# Nanobody variants against a bacterial lipoate–protein ligase

The target was a lipoate–protein ligase, or possibly one domain of it, from the candidate phyla of Bacteria. Its binding site combined strands and a loop with an acidic helical stretch.

Target sequence: MQRAIYKVPDGKLIKILLEEEGGSISSIQITGDFFIYPEENIEQLEHALRGCTREEKALTERLEKFQHESPTEFFGLDIPSLVHTILLAQ

Starting nanobody (VHH): QVQLVESGGGLVQPGGSLRLSCVASGFTLSDSIMNWFRQAPGKEREFVAGVGWLDGSTYYADSVKGRFTVSRDDAKNTVYLQMNSLKPEDTGVYYCKRYNQETRDSLWGQGTQVTVSS

The predicted pose of the binder on its target:
Amino acid sequence: MQRAIYKVPDGKLIKILLEEEGGSISSIQITGDFFIYPEENIEQLEHALRGCTREEKALTERLEKFQHESPTEFFGLDIPSLVHTILLAQ
Amino acid sequence: QVQLVESGGGLVQPGGSLRLSCVASGFTLSDSIMNWFRQAPGKEREFVAGVGWLDGSTYYADSVKGRFTVSRDDAKNTVYLQMNSLKPEDTGVYYCKRYNQETRDSLWGQGTQVTVSS
């Protein structure tokens, strides 16, 4: 279980718990005092990251695809800050 | 055992104000993200405003920004929605909602009716 906590500049706290198998995310939980709408999309977002390698480009592309397919409003974080937090986890 | 109870709704003229309350029991607000939603007859329920826990940040739907203020009083285990400059389109049943990030479950209140009519 790898962990990160990151305070987004001019944003909110992001907390991540993740596990890897073979260099790819096998599970991830994203919490914090940010807000997303619809709130339930957080589970779909977590599922969309499964199988993604922990590389900036791969994570960004996966999250941008998710946002296009399941429009989600972010308050207190954004795709770059979420990617940054994922890459910090250890 | 766990519940949310809204109050403070009523009939008000356009331009008027109301203050809604949402009292929580069976849990403490200090670890919860708390939201207000509303539903007009024949429409889908929509997000209105919310307040986070760690630093008390607030979030608003565009339709209510500048007119509504959400706040929380953890000592009273209560969330408030101050509604100013009310319009007929604000009419609906207002619901308080708790979203639990750990269990991924939602808890809804029973709602309080707000009617804005001349």

On the target, the strands contributed K12, L13, Q29, T31, G32, F35, Y37 and F75, the loop D33 and F34, and the helical stretch E39, E40, I42, E43 and E46. Numbering runs sequentially along each chain and follows no antibody scheme.

All structures and outcomes here were predicted rather than measured, and real binding may differ. Every change was made in the nanobody, and each variant was compared with its parent, the best design up to that point.

## 1. Y59S/K97R

Y59 in CDR2 lay against the target's F35 and F75 and hydrogen-bonded to the backbone of its D33. K97 in CDR3 formed a salt bridge with target E39. Predicted affinity fell, and the starting design remained the parent.

The variant could not be placed reliably on the target. Serine is too small to cover two phenylalanines, and arginine keeps the positive charge but presents it with a different shape. Either change could have been responsible.

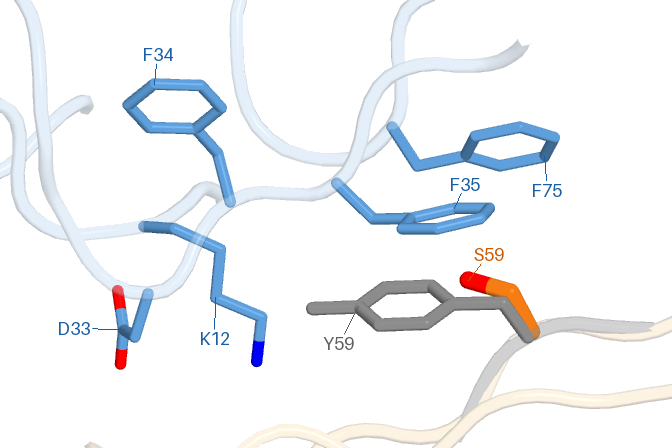
Y59S laid onto the parent's pose, with the old side chain in gray, the new one in orange and target K12, D33, F34, F35 and F75 in blue. Each close-up shows one of several predicted models, with close polar atoms joined by dashes; the text follows the consensus of the predictions, so the two can differ.

## 2. Y59N/Y99V

Two tyrosines were replaced: Y59, on the target's F35 and F75, and Y99 in CDR3, which rested against target E39. The pair was predicted to impair binding and was dropped.

No dependable binding mode emerged. Asparagine and valine both offer much less surface than tyrosine, so packing may have suffered at either position.

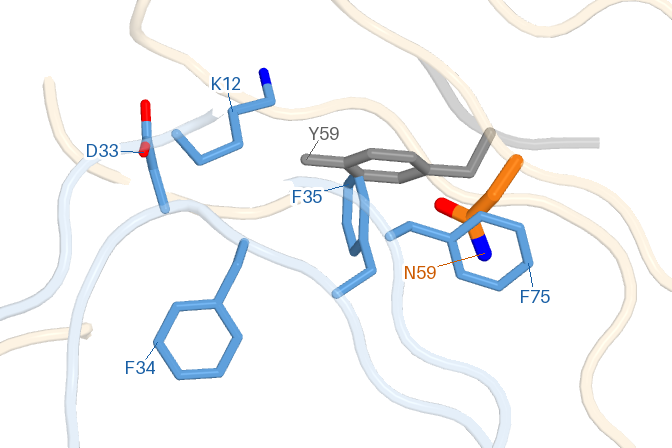
Y59N near target D33, F34, F35 and F75.

## 3. D55V/Q101R

D55 in CDR2 made a salt bridge with target K12 but also sat near the like-charged target D33. Q101 in CDR3 lay over the target's T31 and G32, hydrogen-bonding to the G32 backbone. This variant came out far behind in the prediction and was set aside.

Its position on the target was uncertain. Valine cannot form the salt bridge, and the longer arginine may have fitted poorly where glutamine had met the target backbone.

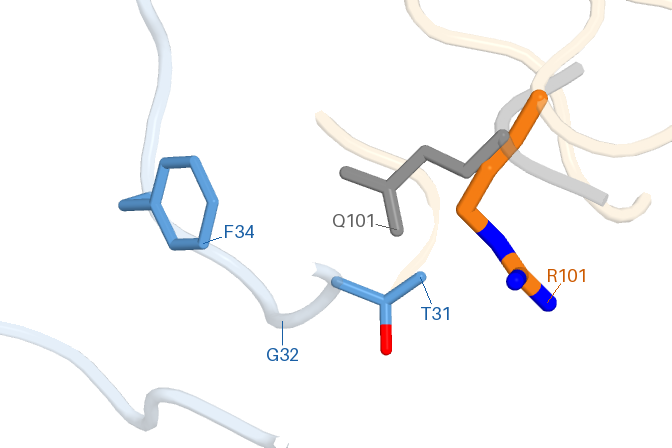
Q101R beside target T31, G32 and F34.

## 4. D55V/S106T

D55, the partner of target K12, was again changed to valine, this time together with S106, a CDR3 residue with no consistent target contact. Computed binding went up, and the variant became the parent.

V55 rested against target D33 and hydrogen-bonded to it through the backbone, while T106 still had no stable partner. Elsewhere, the nanobody's framework residues F37 and F47 picked up target F35 and F75 respectively, and its N35 lost a hydrogen bond to target E39.

Relief of repulsion with target D33 may have helped, but neither change was isolated. The contrast with variant 3 pointed to Q101R as the likelier problem there.

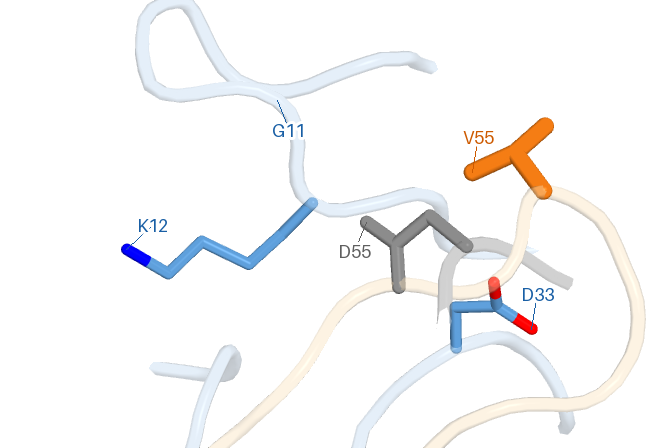
D55V next to target G11, K12 and D33.

## 5. Y59H

In the new parent, Y59 touched the target's F34 and F75. Histidine, introduced alone, was predicted to be deleterious and was not kept.

H59 contacted target K12, F35 and F75 and hydrogen-bonded to the D33 backbone, so the contacts did not explain the loss. One possibility is that a smaller, more polar ring suited the phenylalanine patch less well, which would also fit the serine and asparagine variants.

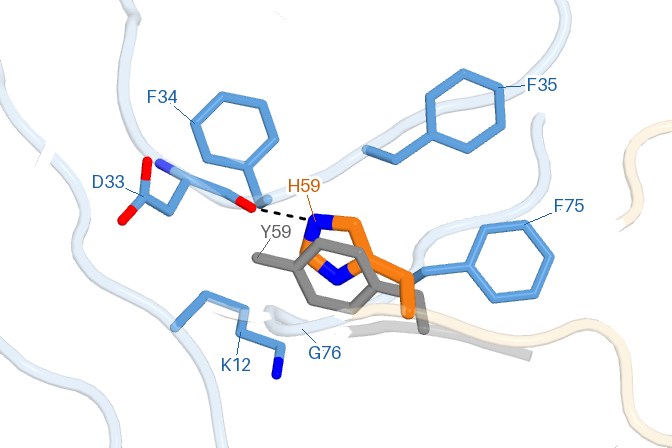
Y59H among target K12, D33, F34, F35 and F75.

## 6. V55Y

V55 sat against target D33, with a backbone hydrogen bond to it. With tyrosine in its place, predicted affinity fell, so the parent stood.

The model did not settle on a clear complex. A bulky ring may have been hard to accommodate in this part of CDR2, where both aspartate and valine had fitted.

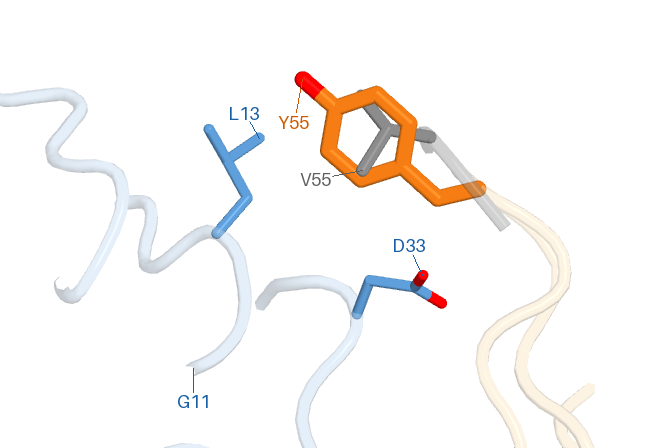
V55Y near target G11, L13 and D33.

## 7. L54R/R104H

L54 in CDR2 touched target L13 and G32 and made a backbone hydrogen bond to target D33. R104 in CDR3 formed salt bridges with the target's E43 and E46. The variant came out ahead in the prediction, and both changes were carried forward.

R54 lay along target D33 and formed a salt bridge with it. H104 stayed against target E43 and hydrogen-bonded to E46. The nanobody's N35 regained its bond to target E39, and its F47 returned to target Y37, while V55 lost its backbone bond.

Pairing the loop's aspartate with a positive charge was a plausible source of the gain, although the histidine or the shifted contacts could also have contributed.

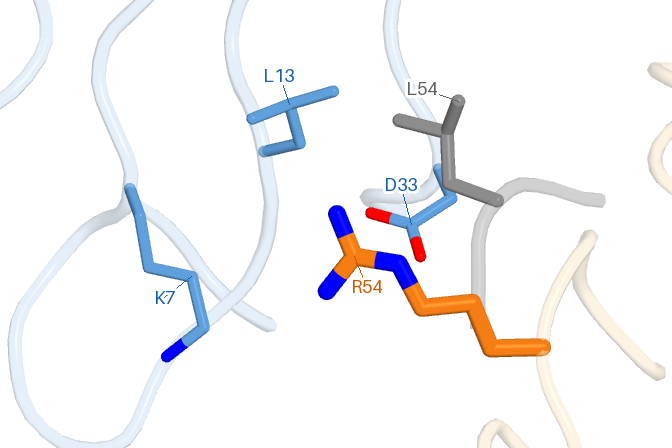
L54R with target K7, L13 and D33, the old binder laid onto the new pose.

## 8. N35G/Y99I

N35 in CDR1 hydrogen-bonded to target E39, and Y99 now spread across the target's E39, E40 and I42. Computed binding went down sharply, and the parent was retained.

No convincing pose was found. Glycine removes the hydrogen-bonding side chain, and isoleucine lacks the broad face of tyrosine, so both changes may have weakened the hold around target E39.

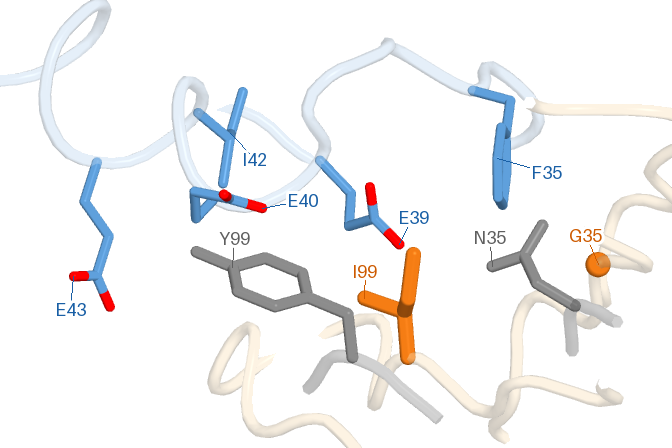
Y99I and N35G near target F35, E39, E40, I42 and E43.

## 9. R54D/E102D

R54 held the salt bridge to target D33, whereas E102 in CDR3 only grazed target Q29 and T31. The two aspartates together were predicted to be strongly deleterious and were discarded.

D102 made a backbone hydrogen bond to target Q29. D54 stayed against target D33, also with a backbone hydrogen bond, but now placed one negative charge beside another. Turning attraction into repulsion was the likeliest cause and agreed with variant 7, though position 54 was not changed alone in either case.

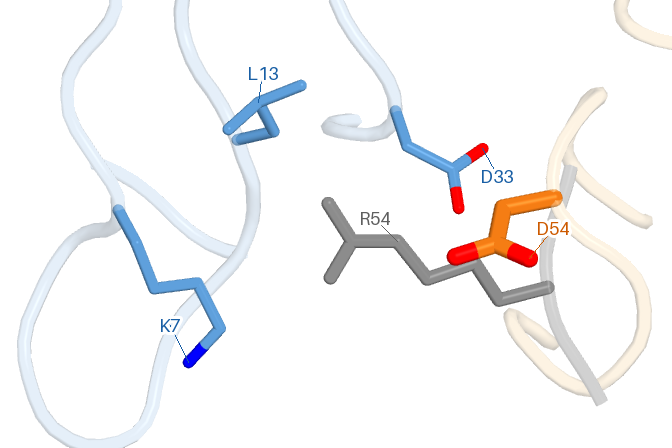
R54D facing target K7, L13 and D33.

## 10. L29I/I33V

Both positions were in CDR1. L29 had no lasting contact with the target, and I33 touched target D33. These conservative changes were predicted to improve binding, giving a new parent.

I29 remained out of contact, V33 still touched target D33, and the nanobody's S57 gained packing against target K12. So small a difference offered no clear explanation, though CDR1 may have been subtly reshaped.

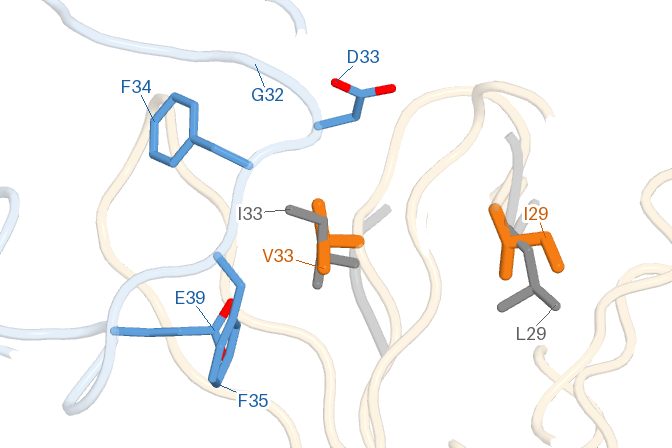
I33V and L29I, with target G32, D33, F34, F35 and E39.

## 11. S57Y/Y99P

S57 in CDR2 hydrogen-bonded to the target's K12 and D33, and Y99 covered its E39, E40 and I42. Predicted affinity fell steeply, and neither change was adopted.

The binding orientation was left unresolved. Tyrosine may have crowded the polar spot that serine occupied, while proline both removed a ring's broad packing face and constrained the CDR3 backbone.

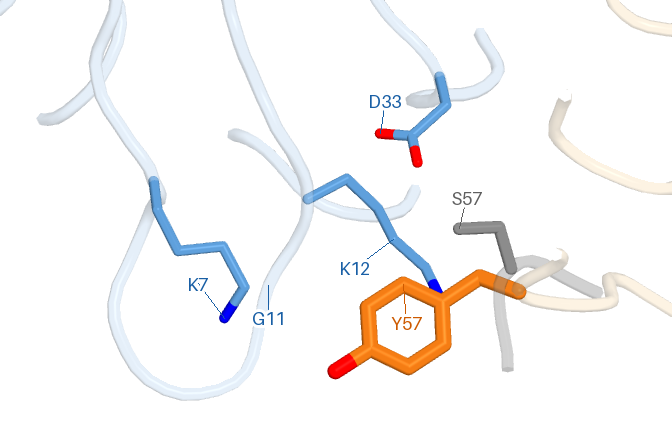
S57Y laid onto the parent's pose, near target K7, G11, K12 and D33.

## 12. Y99V/T106S

Y99 lay on target E39, E40 and I42, and T106 had by this stage acquired a hydrogen bond to target E40. The variant finished well behind its parent in the prediction and went no further.

It lacked a trustworthy pose. Serine keeps threonine's hydroxyl and had been present in the starting design, so suspicion fell mainly on Y99V, which this variant shared with variant 2.

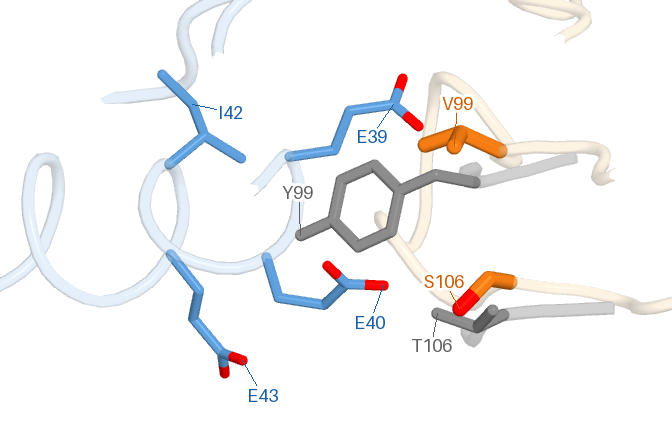
Y99V and T106S laid onto the parent's pose, beside target E39, E40, I42 and E43.

## 13. V33R/Y99R

Arginines replaced V33, which touched target D33, and Y99, which sat on the acidic helical stretch. They were predicted to impair binding severely, leaving the parent unchanged.

The model could not dock the variant with confidence. Although both positions faced acidic target residues, opposite charge was not enough. A long, flexible side chain may have been too large at position 33 or a poor substitute for the ring at 99.

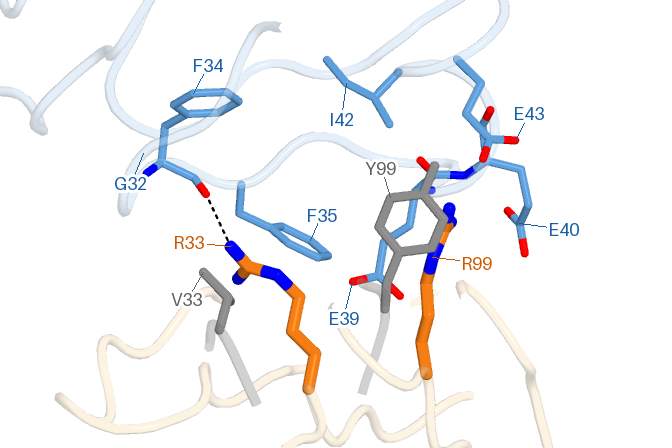
Y99R and V33R, with target G32, F34, F35, E39, E40, I42 and E43.

## 14. V55D

V55 no longer had a regular contact with the target. Restoring the original aspartate was predicted to be beneficial, and this variant took over as parent.

D55 re-formed the salt bridge with target K12. The nanobody's V33 moved from target D33 to F35, its G56 lost a backbone hydrogen bond to K12, and its S57 stopped packing against K12.

This single change ran opposite to variant 4. There, S106T may have supplied the gain. Alternatively, the surroundings mattered: with R54 now pairing with target D33, aspartate may have been able to engage the lysine with less repulsion.

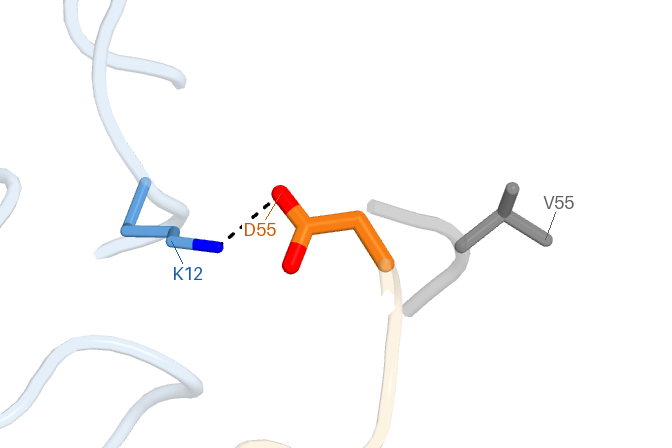
V55D beside target K12.

## 15. Y59T/K97R

Y59 rested on the target's F35 and F75, and K97 formed salt bridges with its E39 and E40. Computed binding dropped by a wide margin, so the parent was kept.

As with variant 1, no reliable complex was obtained. Threonine probably covered the aromatic patch poorly, in line with the other replacements of Y59. K97R only ever appeared alongside loss of that tyrosine, so its own effect remained unknown.

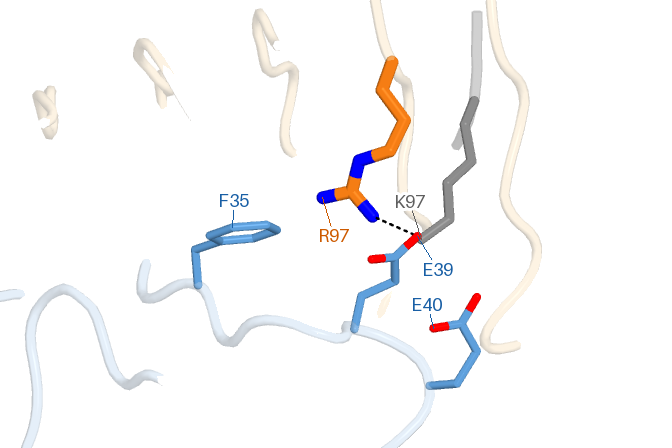
K97R near target F35, E39 and E40.

## 16. N35G/Y99F

N35 supplied a hydrogen bond to target E39, and Y99 lay across E39, E40 and I42 of the target. The combination came out far behind in the prediction and was not carried forward.

Its placement was again in doubt. Phenylalanine preserves the ring, so loss of the N35 side chain, shared with variant 8, may have been enough. A role for the tyrosine hydroxyl could not be excluded.

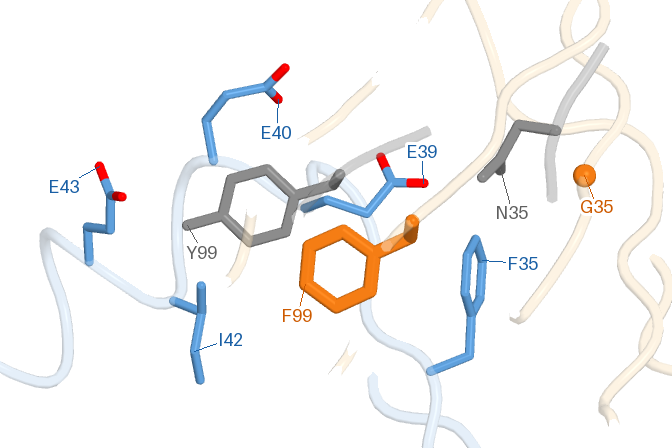
Y99F and N35G beside target F35, E39, E40, I42 and E43.

## The best design

Variant 14 was the best overall. It carried L29I/I33V/L54R/R104H/S106T, with position 55 back at aspartate. It came out far ahead of the starting design in the prediction, and its interface was modelled with confidence.

Final sequence: QVQLVESGGGLVQPGGSLRLSCVASGFTISDSVMNWFRQAPGKEREFVAGVGWRDGSTYYADSVKGRFTVSRDDAKNTVYLQMNSLKPEDTGVYYCKRYNQETHDTLWGQGTQVTVSS

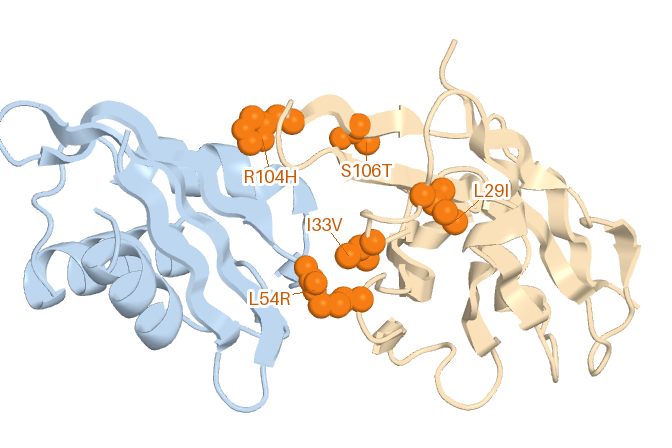
The whole final complex, with the target in pale blue, the nanobody in pale orange and the side chains that differ from the start as orange spheres.

## What the predictions favored

Around the target's K12 and D33, the predictions favored complementary charges in CDR2: R54 for the aspartate, D55 for the lysine, and the small, polar S57 alongside. The nanobody's W53 packed on target G32 and D33, and its Q101 hydrogen-bonded to the G32 backbone.

The target's aromatic patch of F35, Y37 and F75 was best met by nonpolar surface, supplied by the nanobody's Y59, V33 and framework F37 and F47. Tyrosine at 59 was preferred even to histidine.

The acidic helical stretch was held by a mix of side chains. The nanobody's K97 paired with target E39 and E40, while N35, T106 and H104 hydrogen-bonded to target E39, E40 and E46 respectively. Y99 provided a broad packing face. Every variant that replaced it fell behind in the prediction, though each also carried a second change.

The predictions argued most directly against histidine at 59 and tyrosine at 55. Paired changes also cautioned against small residues at 59, an acid at 54, glycine at 35, bulk at 57, and arginine at 33, 99 or 101. Positive charge appeared useful where it fitted a specific acidic partner, but proximity to an acidic surface was not sufficient.